The target is a bacterial DUF4258 domain-containing protein: MSRDKKQGHEMGWTTVVWNDDPQDGNIEHVEQHGLTVEEVEHVLSDFDRMEVSRRSGLPIIFGFLPDGRRVAVVIEEFDDSTVYPVTAFEVRV

The starting antibody Fv, with heavy (H:) and light (L:) chains each numbered sequentially, is: VH: QVQLVQSGAEVKKPGASVKVSCKAFGYTFTFYFIHWVRQAPGQGLEWVGWIFPYIGLTNYAQKFQGRVTMTRDTSISTAYMELSRLRSDDTAVYYCARSEPGIGGLDIWGQGTMVTVSS VL: DIQMTQSPSSVSASVGDRVTIACRASESIYGRLNWYQQRPGKAPQLLIYAASNLQSGVPSRFSGSGSGTDFTLTINSLQPEDFATYYCQQYFKRPWTFGGGTKLEIK

Structure prediction before any mutation:
Amino acid sequence: MSRDKKQGHEMGWTTVVWNDDPQDGNIEHVEQHGLTVEEVEHVLSDFDRMEVSRRSGLPIIFGFLPDGRRVAVVIEEFDDSTVYPVTAFEVRV
Amino acid sequence: QVQLVQSGAEVKKPGASVKVSCKAFGYTFTFYFIHWVRQAPGQGLEWVGWIFPYIGLTNYAQKFQGRVTMTRDTSISTAYMELSRLRSDDTAVYYCARSEPGIGGLDIWGQGTMVTVSS
Amino acid sequence: DIQMTQSPSSVSASVGDRVTIACRASESIYGRLNWYQQRPGKAPQLLIYAASNLQSGVPSRFSGSGSGTDFTLTINSLQPEDFATYYCQQYFKRPWTFGGGTKLEIK
């Protein structure tokens, strides 16, 4: 079964966890890939594809930013309402 | 250098509560989950739940829901597990252990705290 | 809950032997499977995370493989310190659950 477009509210996520630790935190991880917290949150709220890694079981979501970039976000769902972006990066269309 | 150090053994009567502490050293306490796992004498391992100290978010196994409370004090890098309405089958060694979000392995364990519940 | 079934429950082997331990999940857990070693009277220690990744400081004679529902831990050339109990554990779906353990004994 292919995965159709999903929205963050359809998944029930109301909280995105961001840790600003410069070494272990996920803000630094996404910024190293040239993305901002706001851009990642945009994808979390308006993504069109979700896959599950066969190796690790982590969800990967895909969405477009308003500027046209395609972004993948690897996430962990802490609970039904709380999500942690593990990393994010631009992908080629 | 990276370690978790737990409070000492406890002996309790049925119906009482116990609170076990777990102090973290050598790493950023708020970045890692703290899990609690117990082991009854001669038995296997049983997951009790976790806390994510950065925001205090908790998740408990259904079996313990309503009897367990996990808290933390980030100023002293310490997690706590309190189990109430104790009964004899709660007798076990209680471990704390950490995991990194996204990775999931329990890579550092405390030494364990024996909790004995007897009449 | 996801049930984790380990086999065998015990195994006797000699130093130098190759041993495999199996772990089966009642539903797909993808690769979200850990292996732990526990020596008598000690806390468990992580050996393998995410099915196949060797934890830092763990000897290369340990390896993990599998995905979906069927997983194995392999110990090549057993050493005296490897005689312990081994647990698998899934972390795909709460509650996190452990296998019943495999006791590895000297022959």
């Amino acid at each position: 079964m292919s995965r159709d477009k999903k929205q963050g509210h359809e998944m029930g996520w109301t909280t995105v966890v961001w840790n600003d630790d410069p070494q272990d935190g996920n803000i630094e991880h996404v910024e190293q890939h040239g993305l901002t917290v706001e851009e990642v949150e945009h994808v979390l709220s308006d993504f069109d594809r979700m896959e599950v890694s066969r190796r690790s079981g982590l969800p990967i979501i895909f969405g477009f930013l308003p500027d046209g970039r395609r972004v993948a976000v690897v996430i962990e769902e802490f609970d039904d309402s709380t999500v942690y972006p593990v990393t994010a990066f631009e992908v080629r269309v | 250098q990276v370690q978790l150090v737990q409070s000492g053994a406890e002996v309790k009567k049925p119906g009482a509560s116990v609170k076990v502490s777990c102090k973290a050293f050598g790493y950023t306490f708020t970045f890692y989950f703290i899990h609690w796992v117990r082991q009854a004498p001669g038995q296997g391992l049983e997951w009790v739940g976790w806390i994510f100290p950065y925001i205090g978010l908790t998740n408990y196994a259904q079996k313990f829901q309503g009897r367990v409370t996990m808290t933390r004090d980030t100023s002293i890098s310490t997690a706590y597990m309190e189990l109430s309405r104790l009964r004899s089958d709660d007798t076990a060694v209680y471990y704390c252990a950490r995991s990194e979000p996204g990775i999931g392995g329990l890579d550092i364990w405390g030494q364990g705290t024996m909790v004995t519940v007897s009449s | 809950d996801i049930q984790m079934t380990q086999s065998p429950s015990s195994v006797s082997a000699s130093v130098g032997d190759r041993v495999t331990i199996a772990c089966r999940a009642s539903e797909s857990i993808y690769g979200r499977l850990n292996w732990y070693q526990q020596r008598p009277g000690k806390a468990p220690q992580l050996l393998i995370y995410a099915a196949s990744n060797l934890q830092s400081g763990v000897p290369s004679r340990f390896s993990g493989s599998g995905s979906g529902t069927d997983f194995t831990l392999t110990i090549n050339s057993l050493q005296p310190e490897d005689f312990a109990t081994y647990y698998c554990q899934q972390y795909f779906k709460r509650p996190w659950t452990f296998g019943g353990g495999t006791k590895l004994e000297i022959k």

All structures and outcomes here are computed predictions, and none has been checked by experiment.

What does H:p.Pro101Lys, in CDR-H3, do to the starting design?

Prediction: It is predicted to impair binding severely. The proline rests against target Phe78 and Tyr84, whereas the lysine variant cannot be placed reliably on the target. A compact ring probably suits this aromatic surface better than a long, flexible side chain. The start remains the running best.

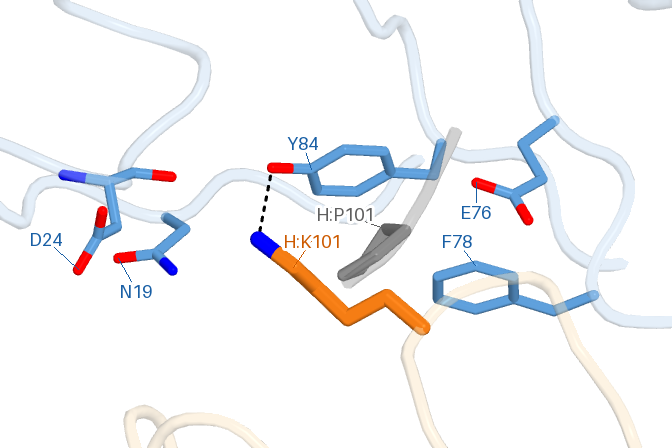
H:p.Pro101Lys is shown with the old side chain in gray, the new one in orange and target residues, including Phe78 and Tyr84, in blue. Here and below, any dashes link polar atoms that lie close in one sampled model; only those that persist from model to model count as bonds in the text.

How does L:p.Gly31Val, in CDR-L1, fare?

Prediction: This mutation is predicted to improve binding greatly and gives a new running best. Glycine's backbone hydrogen bond to the backbone of target Arg55 gives way to valine packing against target Ser56. Nearby, L:Tyr30 loses contact with target Gly57, and L:Arg32 stops packing against Ser56. The fit of a branched nonpolar side chain seems to outweigh these losses.

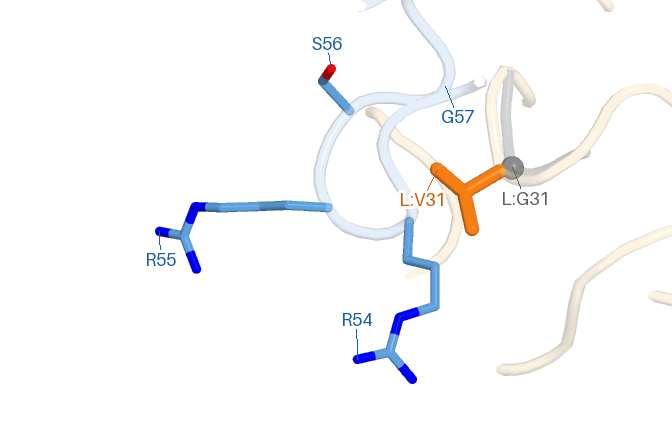
L:p.Gly31Val is shown beside target Arg55, Ser56 and Gly57.

What follows from H:p.Gly102Asp, in CDR-H3?

Prediction: Binding is predicted to be badly impaired, so glycine stays. Its backbone hydrogen-bonds to target Glu76, but with aspartate no dependable bound arrangement emerges. An acidic side chain here may both crowd the loop and repel the glutamate.

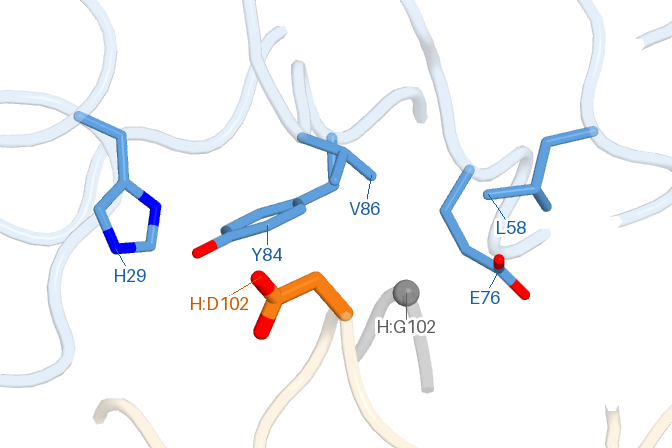
H:p.Gly102Asp appears with target Leu58, Glu76 and Tyr84.

What if a trial changes CDR-H1 and CDR-H2 together, with H:p.Phe31Tyr + H:p.Tyr54Phe?

Prediction: The pair is predicted to leave binding about the same and is not kept. H:Phe31 lies against target Asn19, Asp24, Gly25 and Tyr84; tyrosine lies against Asn19 and Asp21 and hydrogen-bonds to Asp20. H:Tyr54 bonds to the backbone of target Trp18, while phenylalanine, lacking the hydroxyl, finds no lasting contact. The gains and losses may cancel.

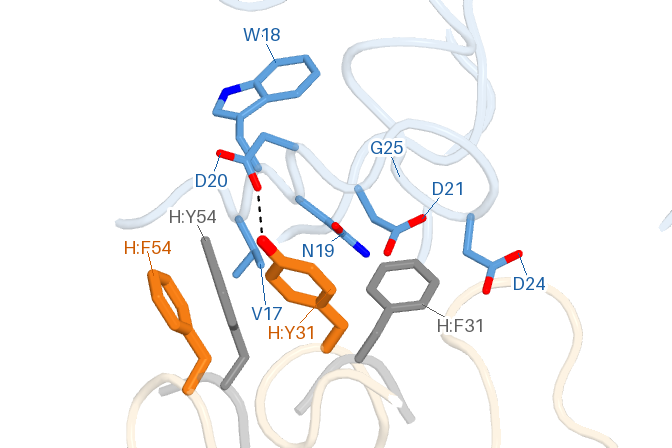
H:p.Phe31Tyr + H:p.Tyr54Phe is shown with target Trp18, Asn19, Asp20 and Asp21.

And H:p.Tyr54Met + H:p.Glu100Lys, in CDR-H2 and CDR-H3?

Prediction: Together they are predicted to improve binding, and both join the running best. H:Glu100 holds a negative charge near target Asp24, whereas lysine packs against that aspartate and forms a salt bridge. H:Met54 gives up the tyrosine's hydrogen bond and only grazes target Val17 and Trp18. Elsewhere, H:Phe31 reaches target Asp21, and L:Arg32 loses its bond to the target Ser56 backbone and its contact with Leu58. Turning repulsion into attraction is a plausible explanation, but the trial does not separate the mutations.

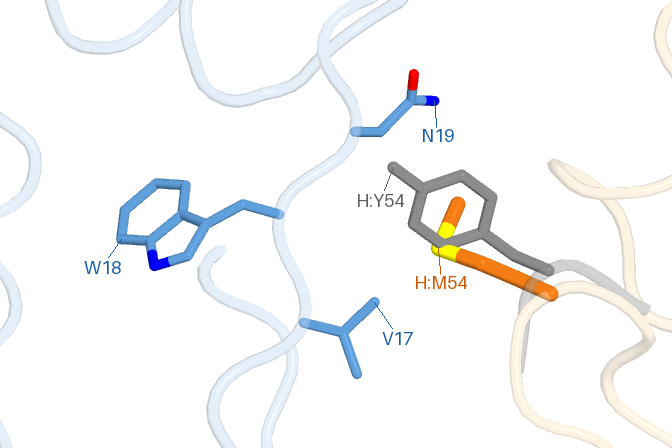
H:p.Tyr54Met is shown near target Val17, Trp18 and Asn19.

Where does H:p.Phe33Thr + H:p.Phe52Val, in CDR-H1 and CDR-H2, lead?

Prediction: It is predicted to impair binding sharply, and both phenylalanines stay. H:Phe33 leans on target Phe78, but threonine has no stable partner. H:Phe52 spans target Val17 and Phe78, while valine reaches only Phe78. New contacts from H:Met54 to target Asn19 and L:Tyr30 to target Gly57 apparently cannot replace the aromatic packing.

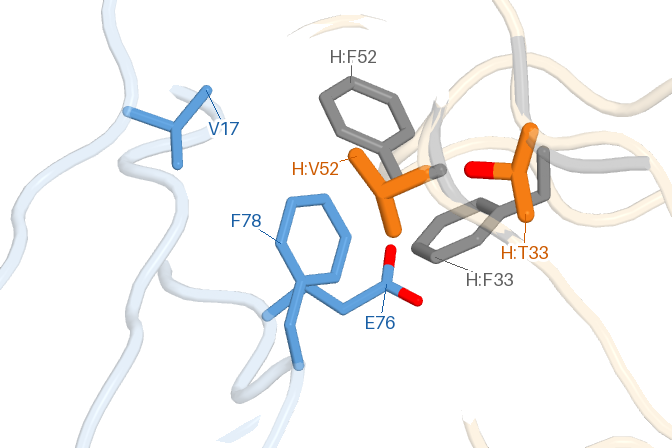
H:p.Phe33Thr + H:p.Phe52Val appears with target Val17, Glu76 and Phe78.

What about H:p.Pro101Met, in CDR-H3?

Prediction: Methionine is predicted to impair binding greatly and is dropped. It keeps proline's contacts with target Phe78 and Tyr84 and adds Val17 and Asn19. Other loops shift their contacts: H:Tyr32 gains target Asp24 and L:Tyr30 gains target Arg54 and Ser56, but H:Leu57, L:Val31 and L:Arg32 lose target Thr82, Ser56 and Gly57, respectively. Taken with the lysine result, this suggests that proline's rigidity helps seat the whole interface.

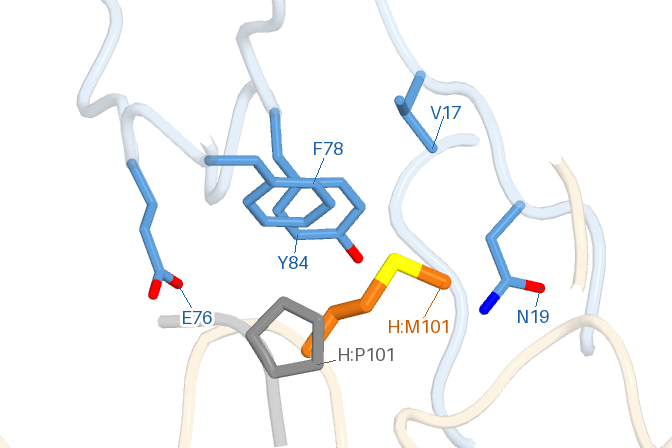
H:p.Pro101Met is shown among target Val17, Asn19, Phe78 and Tyr84.

How does the design respond to L:p.Arg94Lys, in CDR-L3?

Prediction: Binding is predicted to be essentially unchanged, and the running best keeps arginine. Both residues hydrogen-bond to the backbone of target Phe78, so either long, basic donor seems adequate.

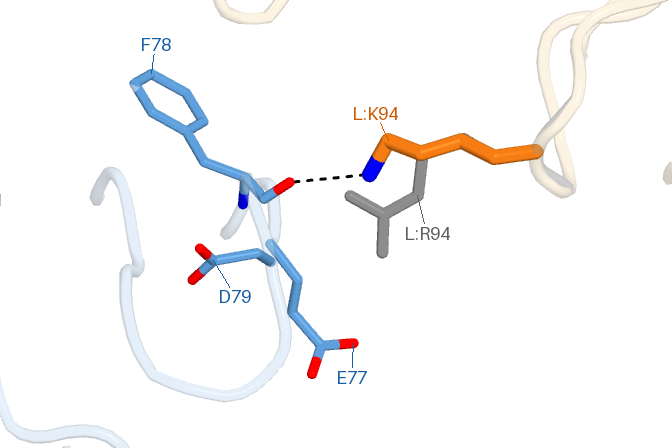
L:p.Arg94Lys is shown beside target Glu77, Phe78 and Asp79.

What happens with H:p.Phe31Gly, in CDR-H1?

Prediction: The mutation is predicted to improve binding and enters the running best. Phenylalanine contacts target Asn19 and Asp21, while glycine merely brushes Asn19. However, H:Thr28 now touches and hydrogen-bonds to target Asp21, and H:Tyr32 settles against target Asp24. Removing the ring may let these neighbors approach more closely.

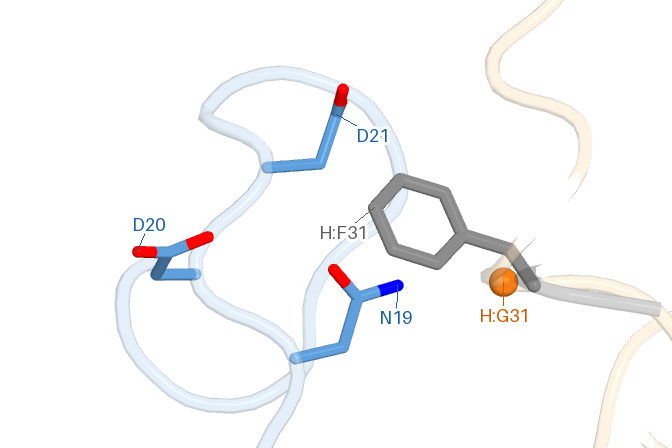
H:p.Phe31Gly appears with target Asn19, Asp20 and Asp21.

What is the effect of L:p.Arg32Tyr, in CDR-L1?

Prediction: Tyrosine is predicted to impair binding, so arginine remains. Arginine rests on target Gly57; tyrosine packs against Gly57 and Leu58 and hydrogen-bonds to their backbones. These richer contacts do not explain the result.

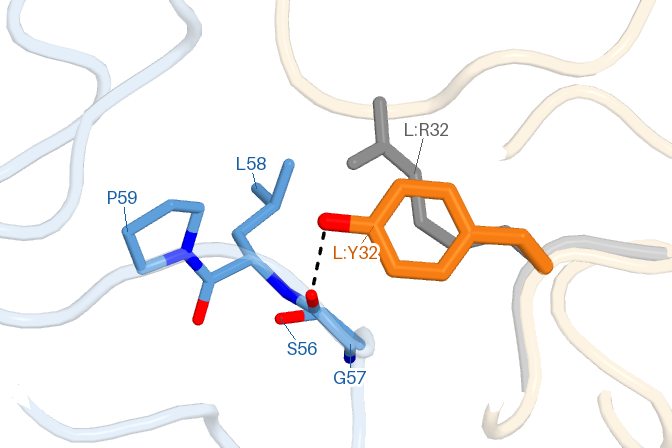
L:p.Arg32Tyr is shown with target Ser56, Gly57 and Leu58.

And next door, L:p.Val31Ile?

Prediction: Predicted binding holds about level, and valine stays. Both side chains sit against target Ser56, and isoleucine's extra carbon appears to add little.

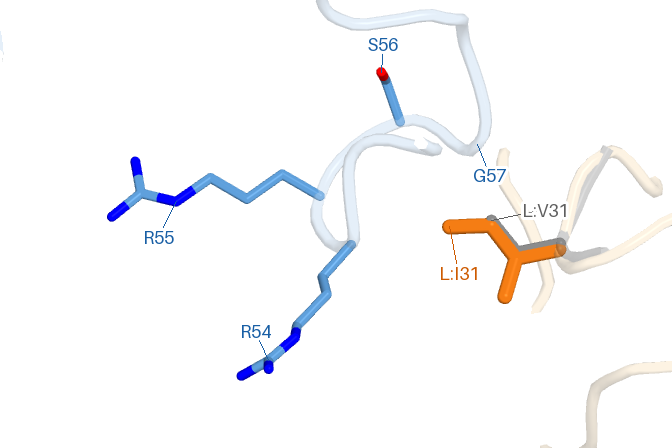
L:p.Val31Ile is shown near target Arg55, Ser56 and Gly57.

How does H:p.Phe33Asp, in CDR-H1, compare with the running best?

Prediction: It is predicted to impair binding severely and is set aside. Packing against target Phe78 disappears, and the new carboxylate sits near target Glu76, probably adding repulsion to the loss of a nonpolar contact. H:Thr28 also stops packing against target Asp21. The light chain regains contacts, L:Tyr30 with target Gly57 and L:Arg32 with target Ser56, evidently without compensating.

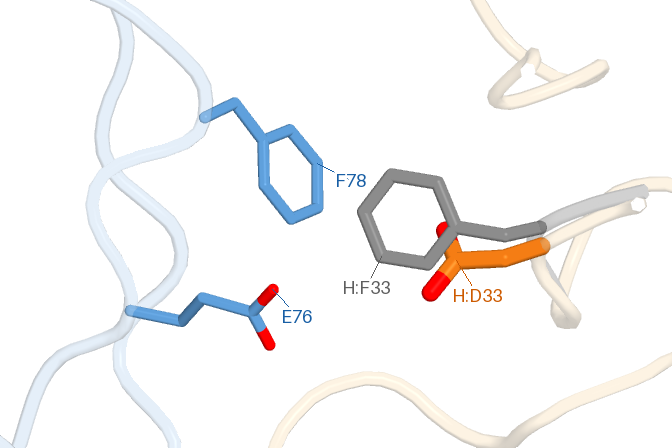
H:p.Phe33Asp appears beside target Glu76 and Phe78.

What comes of H:p.Thr28Met + L:p.Arg32Leu, in CDR-H1 and CDR-L1?

Prediction: The combination is predicted to impair binding, and neither mutation is kept. Methionine touches target Asn19 and Asp21 but lacks threonine's hydrogen bond to Asp21. Leucine keeps arginine's contact with target Gly57 and adds Ser56, while H:Phe33 gains target Glu76. Losing the hydrogen bond, the arginine or both could be responsible.

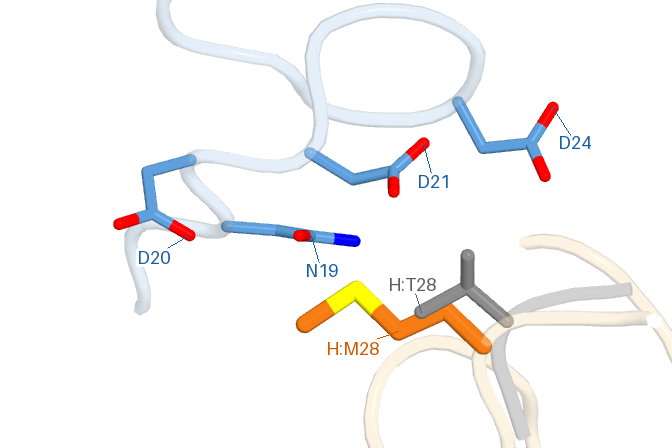
H:p.Thr28Met is shown with target Asn19 and Asp21.

How does H:p.Tyr32Phe, in CDR-H1, turn out?

Prediction: It is predicted to leave binding much as it is, and the running best keeps tyrosine. Tyrosine lies against target Asp24 and hydrogen-bonds to it, while phenylalanine preserves only the packing. The hydroxyl therefore seems to contribute little.

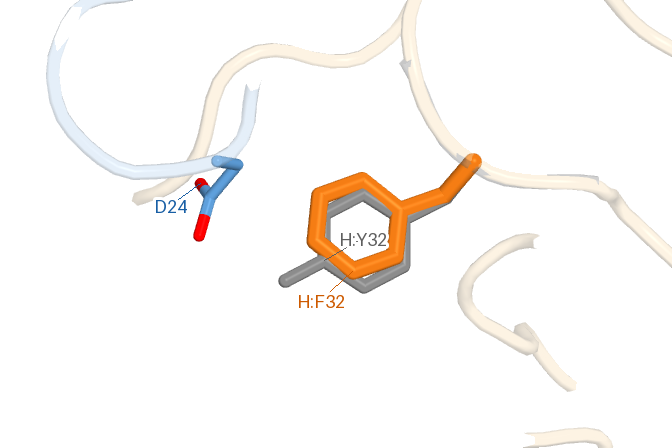
H:p.Tyr32Phe is shown next to target Asp24.

What does H:p.Phe52Val, in CDR-H2, do alone?

Prediction: It is predicted to impair binding, and the running best stands. Valine retains target Phe78 but loses Val17, which suggests that the ring's reach matters, even though H:Phe33 picks up target Glu76. The setback is smaller than when H:p.Phe33Thr accompanies it, hinting that both rings contribute, although the backgrounds differ at H:31.

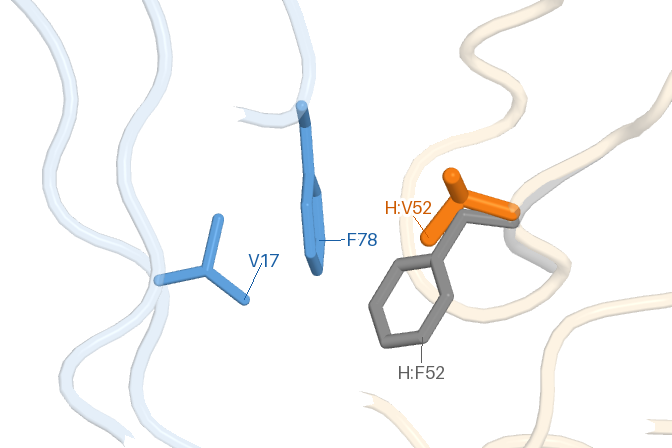
H:p.Phe52Val appears with target Val17 and Phe78.

The best design overall carries H:p.Phe31Gly + H:p.Tyr54Met + H:p.Glu100Lys + L:p.Gly31Val. Together these mutations are predicted to improve binding greatly over the start, and the interface is modelled with confidence. Its sequence is: VH: QVQLVQSGAEVKKPGASVKVSCKAFGYTFTGYFIHWVRQAPGQGLEWVGWIFPMIGLTNYAQKFQGRVTMTRDTSISTAYMELSRLRSDDTAVYYCARSKPGIGGLDIWGQGTMVTVSS VL: DIQMTQSPSSVSASVGDRVTIACRASESIYVRLNWYQQRPGKAPQLLIYAASNLQSGVPSRFSGSGSGTDFTLTINSLQPEDFATYYCQQYFKRPWTFGGGTKLEIK

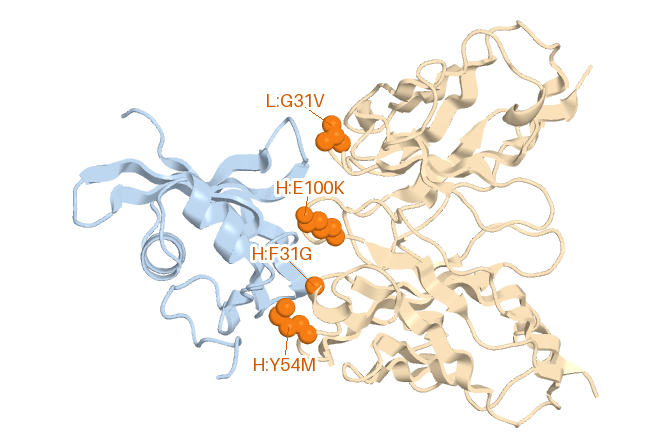
The whole final complex is shown with the target in pale blue, the binder in pale orange and the side chains that differ from the start as orange spheres.

What, then, does this target want from a binder? The predictions favor a nonpolar cluster around target Phe78, with aromatic rings at H:33 and H:52 and proline at H:101, which also meets target Tyr84. H:Trp50 and H:Leu57 join this cluster, though no trial varies them. Beside it, they favor glycine at H:102, bonding to target Glu76 through its backbone, and accept either arginine or lysine at L:94 for the backbone of target Phe78.

Facing target Asp21 and Asp24, the predictions favor glycine at H:31, apparently leaving room for the hydroxyl of H:Thr28 and an aromatic ring at H:32. H:Lys100 and H:Met54 are favored as a pair. Against target Ser56 and Gly57, the preference is for valine or isoleucine at L:31 and arginine at L:32.

The changes to avoid, on these predictions, are acidic side chains near target Glu76, long flexible replacements for H:Pro101 and smaller residues in place of the rings around target Phe78. Extra contacts alone are a poor guide, since H:Met101 and L:Tyr32 both add them and both are predicted to impair binding.